The starting design was an antibody Fv modelled against a DUF59 domain-containing protein from Chloroflexota. All structures and binding effects here are model predictions, and experiments might show otherwise.

Target: MDNKDAIIEAINNVEHPAIAASLVDLGMVRDVEYQPEDQSVTLTLVLPFANILEHVRDYMVNSLYLAIQGAGGELVSVSLAQMTDEERQVFLQMEQENWRQ

Starting design: VH: EVQLQESGPSLVKPSQTLSLTCSVTGDSVKNGFWSWIRKFPGNKLEYMGYISPDGATYYHPSLKSRISITRDTSKNQYYLQLNSVTTEDTATYYCASLLHGVWGAGTTVTVSS VL: DIVLTQSPATLSVTPGDSVSLSCRASQSVDELLHWYQQKSHESPRLLIKYASVLISGIPSRFSGSGSGTDFTLSINSVETEDFGMYFCQQAYTDTITFGGGTKLEIK

Computed backbone of the complex, before any changes:
């Protein structure tokens, strides 16, 4: 498994702070780009609604940062986007099915 | 099923520190955002603050000088301390999950001589 | 702080009536408004999140609508178990606030 594969696996394992599911499975991460020259990573955090509490957003970004760092990368940029209606419906169903209980 | 239960004194004297415990079952306190909320006589609710999974806290600005929220992950508990209480702090105190909207049963605290 | 104004303060109805409860925010909170029910001697129970998403286990006679500043909780055909207090809550900012509540009582 090369360094990029380890970074992708680390991202795939980052879980939501309140849902027993990964951010990736919830559709909350996309556009992951890796630069092998300096192991820098950029990605997009995709939110079900246009806004979120600052500390909750910061926690998720930091979770991604730490996971990428532990796999040998450096998260250098996070863009924010909002889910489409279809993506949000999938997210809400997964939230209902996988609440931390 | 996530469950929360408050515990602590029902009577506190003015100028003392109110200390409450929330016991969490069904989830680890290190994995969530955990809140304290109070309901005054007359049914007015006040969101007091919360603690994040990494231990960062948010406090309502009106309480910032006298509130502290902490946790003990080995006991699966989190705590409220409210310093220098007055009779105006008489309320029912709830612990709650910020993101799931699940509340404890509440504990009534009276501040009185 | 974002002020949430609920109206009416009290709503007296007969079981079977349909009702609407209002929550108005002092500034836009997008869809980040939640509805709670609190019956006497009970903890609050989350009914609706994100203005319109019904929580699992809550009866389908409850529904929510609105975005921005004006929000409505509707109860189609009130049942005796529905009497109690209803609160709206915004979580648009870290300074989370509640409305003053609407008491739903039997006529």
């Amino acid at each position: 498994m090369d360094n990029k594969d380890a970074i992708i696996e680390a991202i795939n394992n980052v879980e939501h702070p309140a849902i027993a599911a990964s951010l990736v499975d919830l559709g909350m991460v996309r556009d992951v780009e890796y630069q092998p020259e300096d192991q820098s990573v950029t990605l997009t955090l995709v939110l079900p609604f246009a806004n979120i509490l600052e500390h909750v957003r910061d926690y998720m970004v930091n979770s991604l940062y730490l996971a990428i760092q532990g796999a040998g990368g450096e998260l250098v940029s996070v863009s924010l986007a909002q889910m489409t209606d279809e993506e949000r419906q999938v997210f809400l169903q997964m939230e209902q099915e996988n609440w931390r209980q | 099923e996530v469950q929360l239960q408050e515990s602590g004194p029902s009577l506190v004297k003015p100028s003392q520190t109110l200390s409450l415990t929330c016991s969490v079952t069904g989830d680890s306190v290190k994995n969530g955002f955990w809140s304290w909320i109070r309901k005054f006589p007359g049914n007015k609710l006040e969101y007091m603050g919360y603690i994040s999974p990494d231990g960062a806290t948010y406090y309502h600005p009106s309480l910032k000088s006298r509130i502290s929220i902490t946790r003990d992950t080995s006991k699966n508990q989190y705590y409220l301390q409210l310093n220098s209480v007055t009779t105006e702090d008489t309320a029912t105190y709830y612990c709650a999950s910020l993101l799931h909207g699940v509340w404890g049963a509440g504990t009534t605290v009276t501040v009185s001589s | 702080d974002i002020v949430l104004t609920q109206s009416p303060a009290t709503l007296s109805v007969t079981p079977g009536d349909s009702v609407s409860l209002s929550c108005r925010a002092s500034q836009s909170v997008d869809e980040l408004l939640h509805w709670y029910q609190q019956k006497s001697h009970e903890s609050p129970r989350l009914l609706i999140k994100y203005a319109s998403v019904l929580i699992s286990g809550i009866p389908s006679r409850f529904s929510g609508s609105g975005s921005g500043t004006d929000f409505t909780l509707s109860i189609n055909s009130v049942e005796t178990e529905d009497f109690g207090m209803y609160f709206c809550q915004q979580a648009y900012t870290d300074t989370i606030t509640f409305g003053g509540g609407t008491k739903l009582e039997i006529k």

Numbering runs sequentially along each chain; binder residues carry VH or VL, and unmarked residues are the target's. VH lay across the loop at Pro17 and Ala18 and the helix bearing His55, Val56 and Tyr59, reaching Trp99 and Gln101. VL covered the loop at Phe49 and Asn51 and the helix bearing Leu92, Glu95 and Gln96.

The first round put asparagine in place of VH His100, which touched Trp99 and hydrogen-bonded to the Ala18 backbone, and proline in place of VL Ser56, which lay against Gln96. The prediction placed the pair above the starting design, making this the working design. Asparagine kept those contacts and added a bond to the Arg100 backbone, while proline also reached Trp99. Either may have helped secure the target's tail.

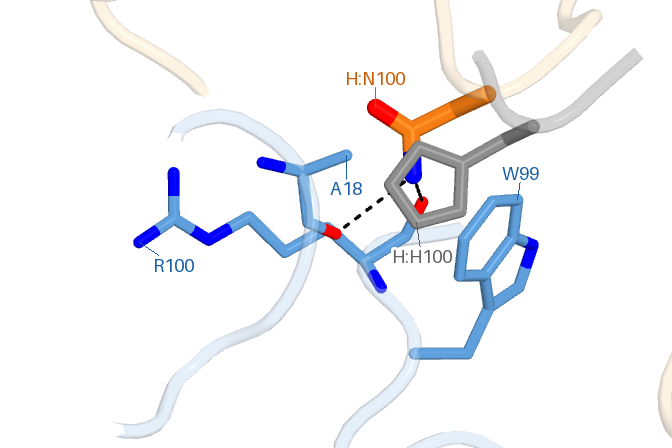
Asparagine (orange) in place of VH His100 (gray), with target Ala18, Trp99 and Arg100 (blue). The close-ups each come from a single predicted structure, whose polar contacts are dashed; the text follows the consensus of the predictions, so the two can differ.

Round two tried glutamate in place of VH Phe33, which contacted Val56 and Tyr59, valine in place of VH Leu98, which grazed Leu53, and phenylalanine in place of VL Leu54, which had no lasting contact. The binder ended up with far worse predicted binding. Glutamate bonded to His55 but left Val56 and Tyr59, and the other replacements made no stable contact. Losing aromatic cover over that hydrophobic patch was probably costly.

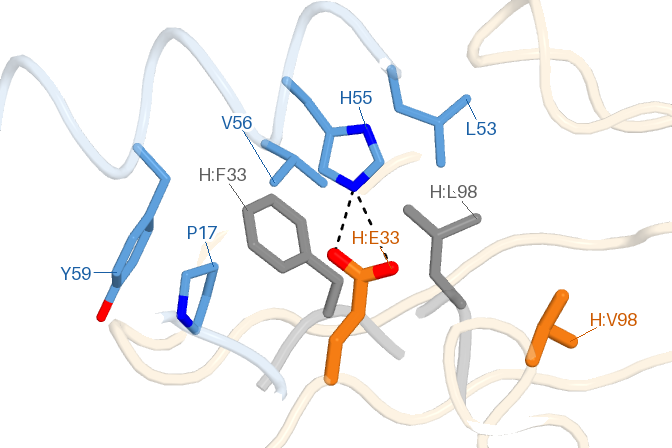
Glutamate at VH 33 and valine at VH 98, with Pro17, Leu53, His55, Val56 and Tyr59.

Next came tryptophan in place of VH Tyr50, a hydrogen-bond partner of His55, and arginine in place of the noncontacting VL Leu54. The model flagged this as probably looser than the working design. Arginine's backbone bonded to Gln96, while tryptophan touched His55 without bonding, suggesting that the tyrosine hydroxyl had been useful.

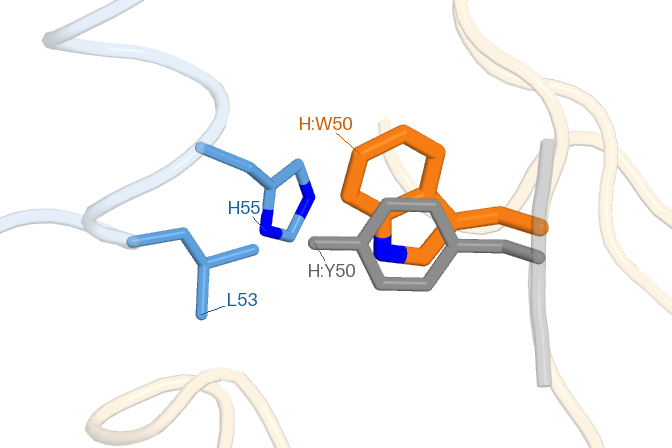
Tryptophan at VH 50, with Leu53 and His55.

Round four combined glycine in place of VH Leu99, which rested on Pro17, Ala18 and Val56, with phenylalanine in place of VL Leu54. Given these edits, the model expected diminished binding. Phenylalanine's backbone bonded to Gln96, but glycine merely brushed Trp99, and VH Asn100 lost Ala18. Removing leucine likely left a hydrophobic gap and loosened the loop.

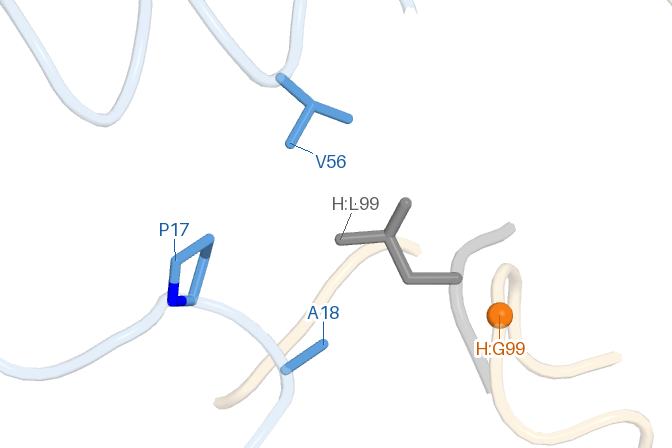
Glycine at VH 99, with Pro17, Ala18 and Val56.

Round five considered threonine in place of VH Gly32, which had no consistent contact, and glycine in place of VL Thr93, which skimmed Leu53. Predicted affinity rose, and both entered the working design. Threonine bonded to the Pro17 backbone, and glycine formed backbone-to-backbone bonds with Asn51 and Glu54, perhaps because lacking a side chain let it approach closely. These gains apparently outweighed losses that included the VH Tyr50 bond to His55.

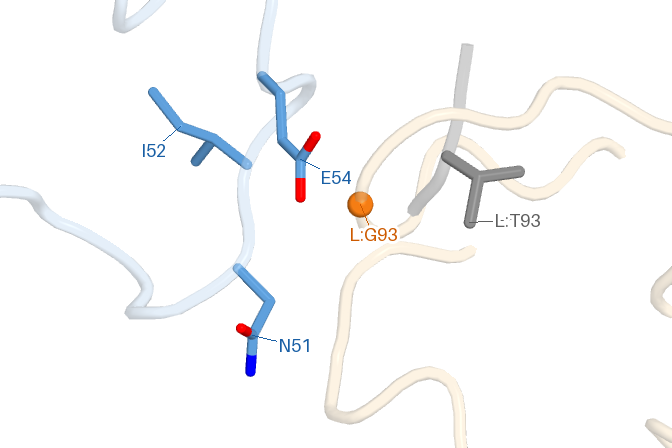
Glycine at VL 93, with the old binder overlaid on the new pose beside Asn51, Ile52 and Glu54.

Round six took aspartate in place of VH Asn31, at the fringe of Pro17 and Arg100, and lysine in place of VH Pro53, which sat on Tyr59. Incorporating them reduced predicted affinity. Lysine retained Tyr59 and bonded to Ser63, but aspartate only grazed Tyr59, and VH Thr32 lost its Pro17 bond. Removing the rigid proline may have shifted the neighboring loops.

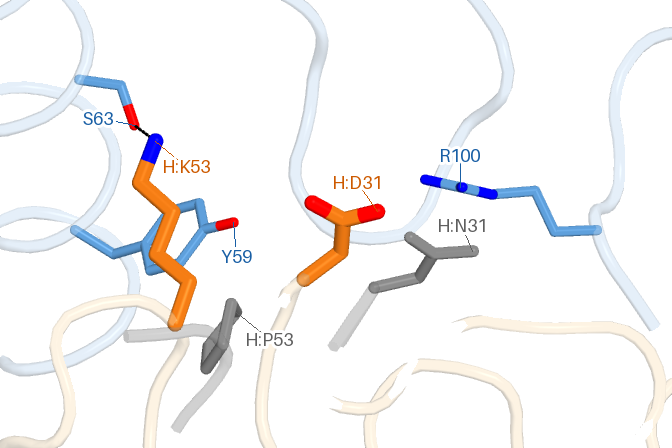
Lysine at VH 53 and aspartate at VH 31, with Tyr59, Ser63 and Arg100.

Round seven used serine in place of VL Leu32, which nestled against Phe49, Asn51 and Ile52, and aspartate in place of VL Ile96, which contacted Leu53. The prediction put this far below the working design. Serine bonded to the Asn51 backbone, aspartate scarcely reached Leu53, and VL Gly93 lost its Asn51 bond. Small polar groups seemed poor substitutes for hydrophobic packing here.

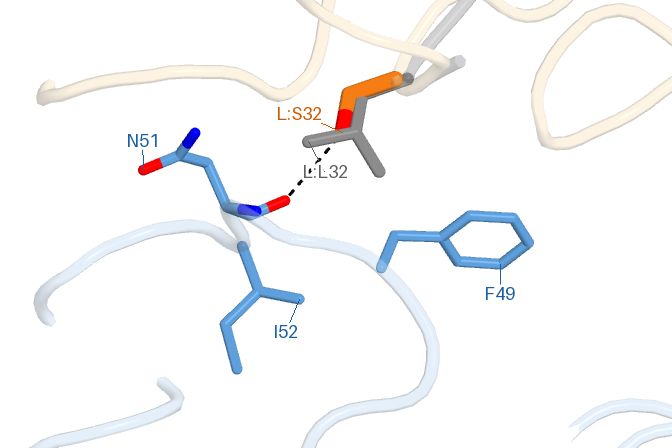
Serine at VL 32, with Phe49, Asn51 and Ile52.

Round eight paired isoleucine in place of VH Leu99, then touching Ala18 and Val56, with valine in place of VL Tyr92, which lay against Asn51 and hydrogen-bonded to it. Modelled binding ended up far worse. Both retained their packing partners, but the Asn51 bond disappeared. That loss, or isoleucine's branching near the backbone, could have been responsible.

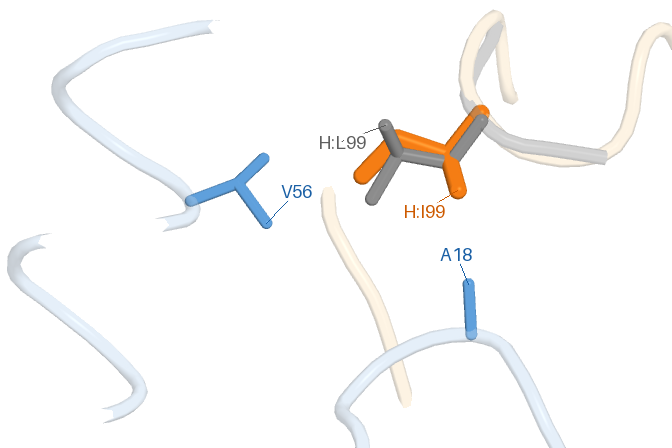
Isoleucine at VH 99, with Ala18 and Val56.

Then came methionine in place of VH Pro53, on Tyr59, and serine in place of VL Thr95, at the edge of Leu53. The model marked this as probably far looser. Both kept their contacts and VH Leu99 regained Pro17, so the contacts did not explain the drop.

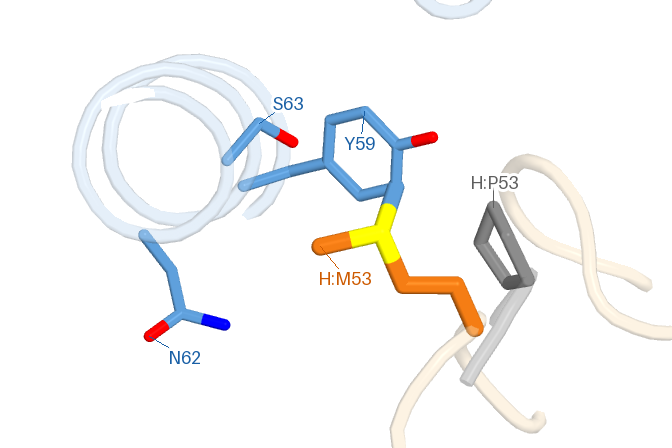
Methionine at VH 53, with Tyr59, Asn62 and Ser63.

Round ten brought aspartate in place of the peripheral VH Asn31, tryptophan in place of VH Phe33, then spanning Pro17, His55, Val56 and Tyr59, and tyrosine in place of VL Val53, on Leu92. Given these, expected binding was greatly diminished. Aspartate stayed peripheral, tyrosine kept Leu92, and tryptophan lost only His55. The larger rings may have fitted poorly, though the contacts changed little.

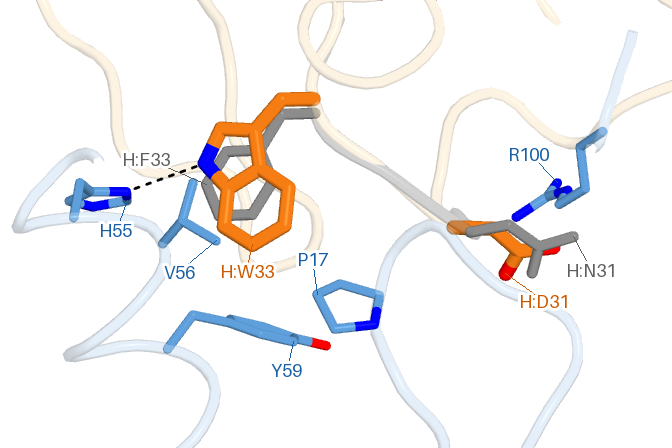
Tryptophan at VH 33 and aspartate at VH 31, with Pro17, His55, Val56, Tyr59 and Arg100.

Round eleven considered tyrosine in place of both VH Phe33, on that same patch, and VL Leu32, against Phe49, Asn51 and Ile52. Predicted affinity fell sharply. The model could not place the binder reliably, so crowding by either tyrosine remained a guess.

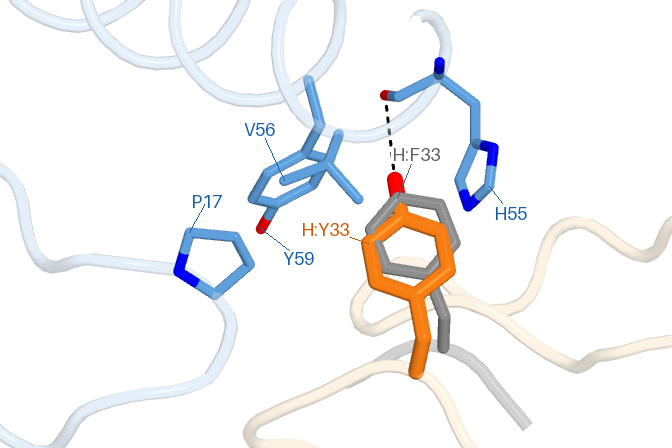
Tyrosine at VH 33, with Pro17, His55, Val56 and Tyr59.

Round twelve revisited isoleucine in place of VH Leu99, on Ala18 and Val56, with arginine in place of VL Tyr92, the Asn51 partner. Incorporating these greatly reduced computed affinity. Isoleucine kept its contacts, arginine hardly met Asn51, and VL Gly93 lost its bond there. As in round eight, a weakened hold on Asn51 could not be separated from the isoleucine's effect.

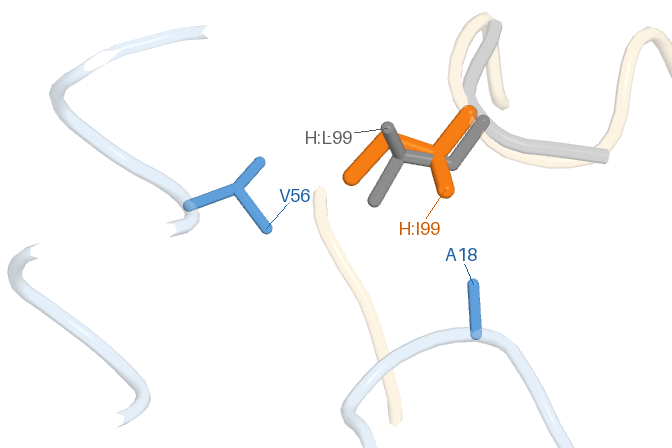
Isoleucine at VH 99, beside Ala18 and Val56.

Round thirteen tried threonine in place of VH Phe33, over Pro17, His55, Val56 and Tyr59, and glutamate in place of VL Pro56, on Gln96. The prediction ranked this far below the working design. No dependable binding arrangement emerged, though both edits plausibly removed useful nonpolar surface.

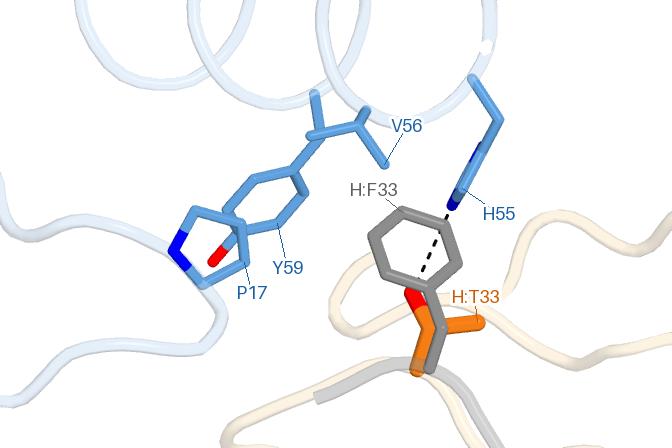
Threonine at VH 33, with Pro17, His55, Val56 and Tyr59.

Round fourteen introduced serine in place of VH Asn31, which brushed Pro17 and Arg100, aspartate in place of VL Ala91, which contacted Leu53, and serine in place of VL Thr95, which grazed it. Predicted binding ended up better, and all three joined the working design. VH Ser31 bonded to Arg100, VH Tyr50 regained its His55 bond, and the VL contacts with Leu53 persisted. The added bonds may explain the gain. The presence of VL Ser95 here also cast suspicion on round nine's methionine.

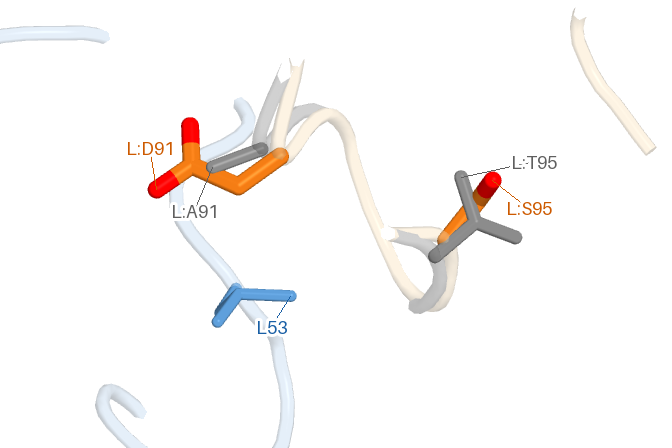
Aspartate at VL 91 and serine at VL 95, with Leu53.

Round fifteen put leucine in place of VL Pro56, on Gln96, and serine in place of VL Gly93, backbone-bonded to Asn51 and Glu54. The model flagged this as probably much looser. Leucine barely reached Gln96, serine lost both backbone bonds, and the VH bonds from positions 31 and 50 vanished. Like the original threonine, serine may have prevented close backbone approach.

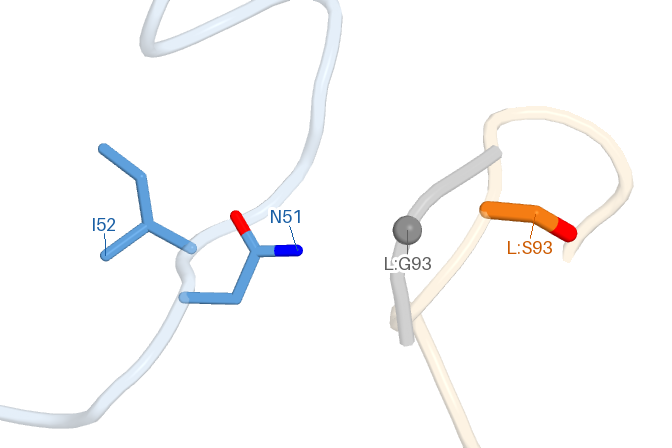
Serine at VL 93, with Asn51 and Ile52.

The best design was round fourteen's, predicted to bind far better than the start, with a confidently modelled interface. It carried the edits to VH Ser31, Thr32 and Asn100 and to VL Pro56, Asp91, Gly93 and Ser95.

Final design: VH: EVQLQESGPSLVKPSQTLSLTCSVTGDSVKSTFWSWIRKFPGNKLEYMGYISPDGATYYHPSLKSRISITRDTSKNQYYLQLNSVTTEDTATYYCASLLNGVWGAGTTVTVSS VL: DIVLTQSPATLSVTPGDSVSLSCRASQSVDELLHWYQQKSHESPRLLIKYASVLIPGIPSRFSGSGSGTDFTLSINSVETEDFGMYFCQQDYGDSITFGGGTKLEIK

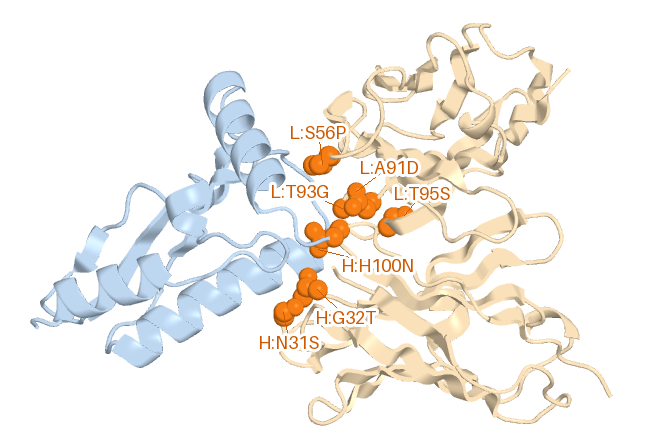
The final complex, with the target pale blue, the binder pale orange and changed side chains as orange spheres.

Since edits always came in groups, individual preferences remained inferences. The predictions favored hydrophobic side chains of the original shape: VH Phe33 and VH Leu99 over Pro17, Ala18, Val56 and Tyr59, and VL Leu32 and VL Ile96 against Phe49, Ile52 and Leu53. Proline suited VH 53, beside Tyr59, and VL 56, beside Gln96. Around these, they favored small polar residues at VH 31, 32 and 100 for Arg100 and the Pro17 and Ala18 backbones, tyrosines at VH 50 and VL 92 for His55 and Asn51, and glycine at VL 93 for backbone pairing. They argued against resizing the central hydrophobic side chains, replacing them with polar ones, or adding a side chain at VL 93.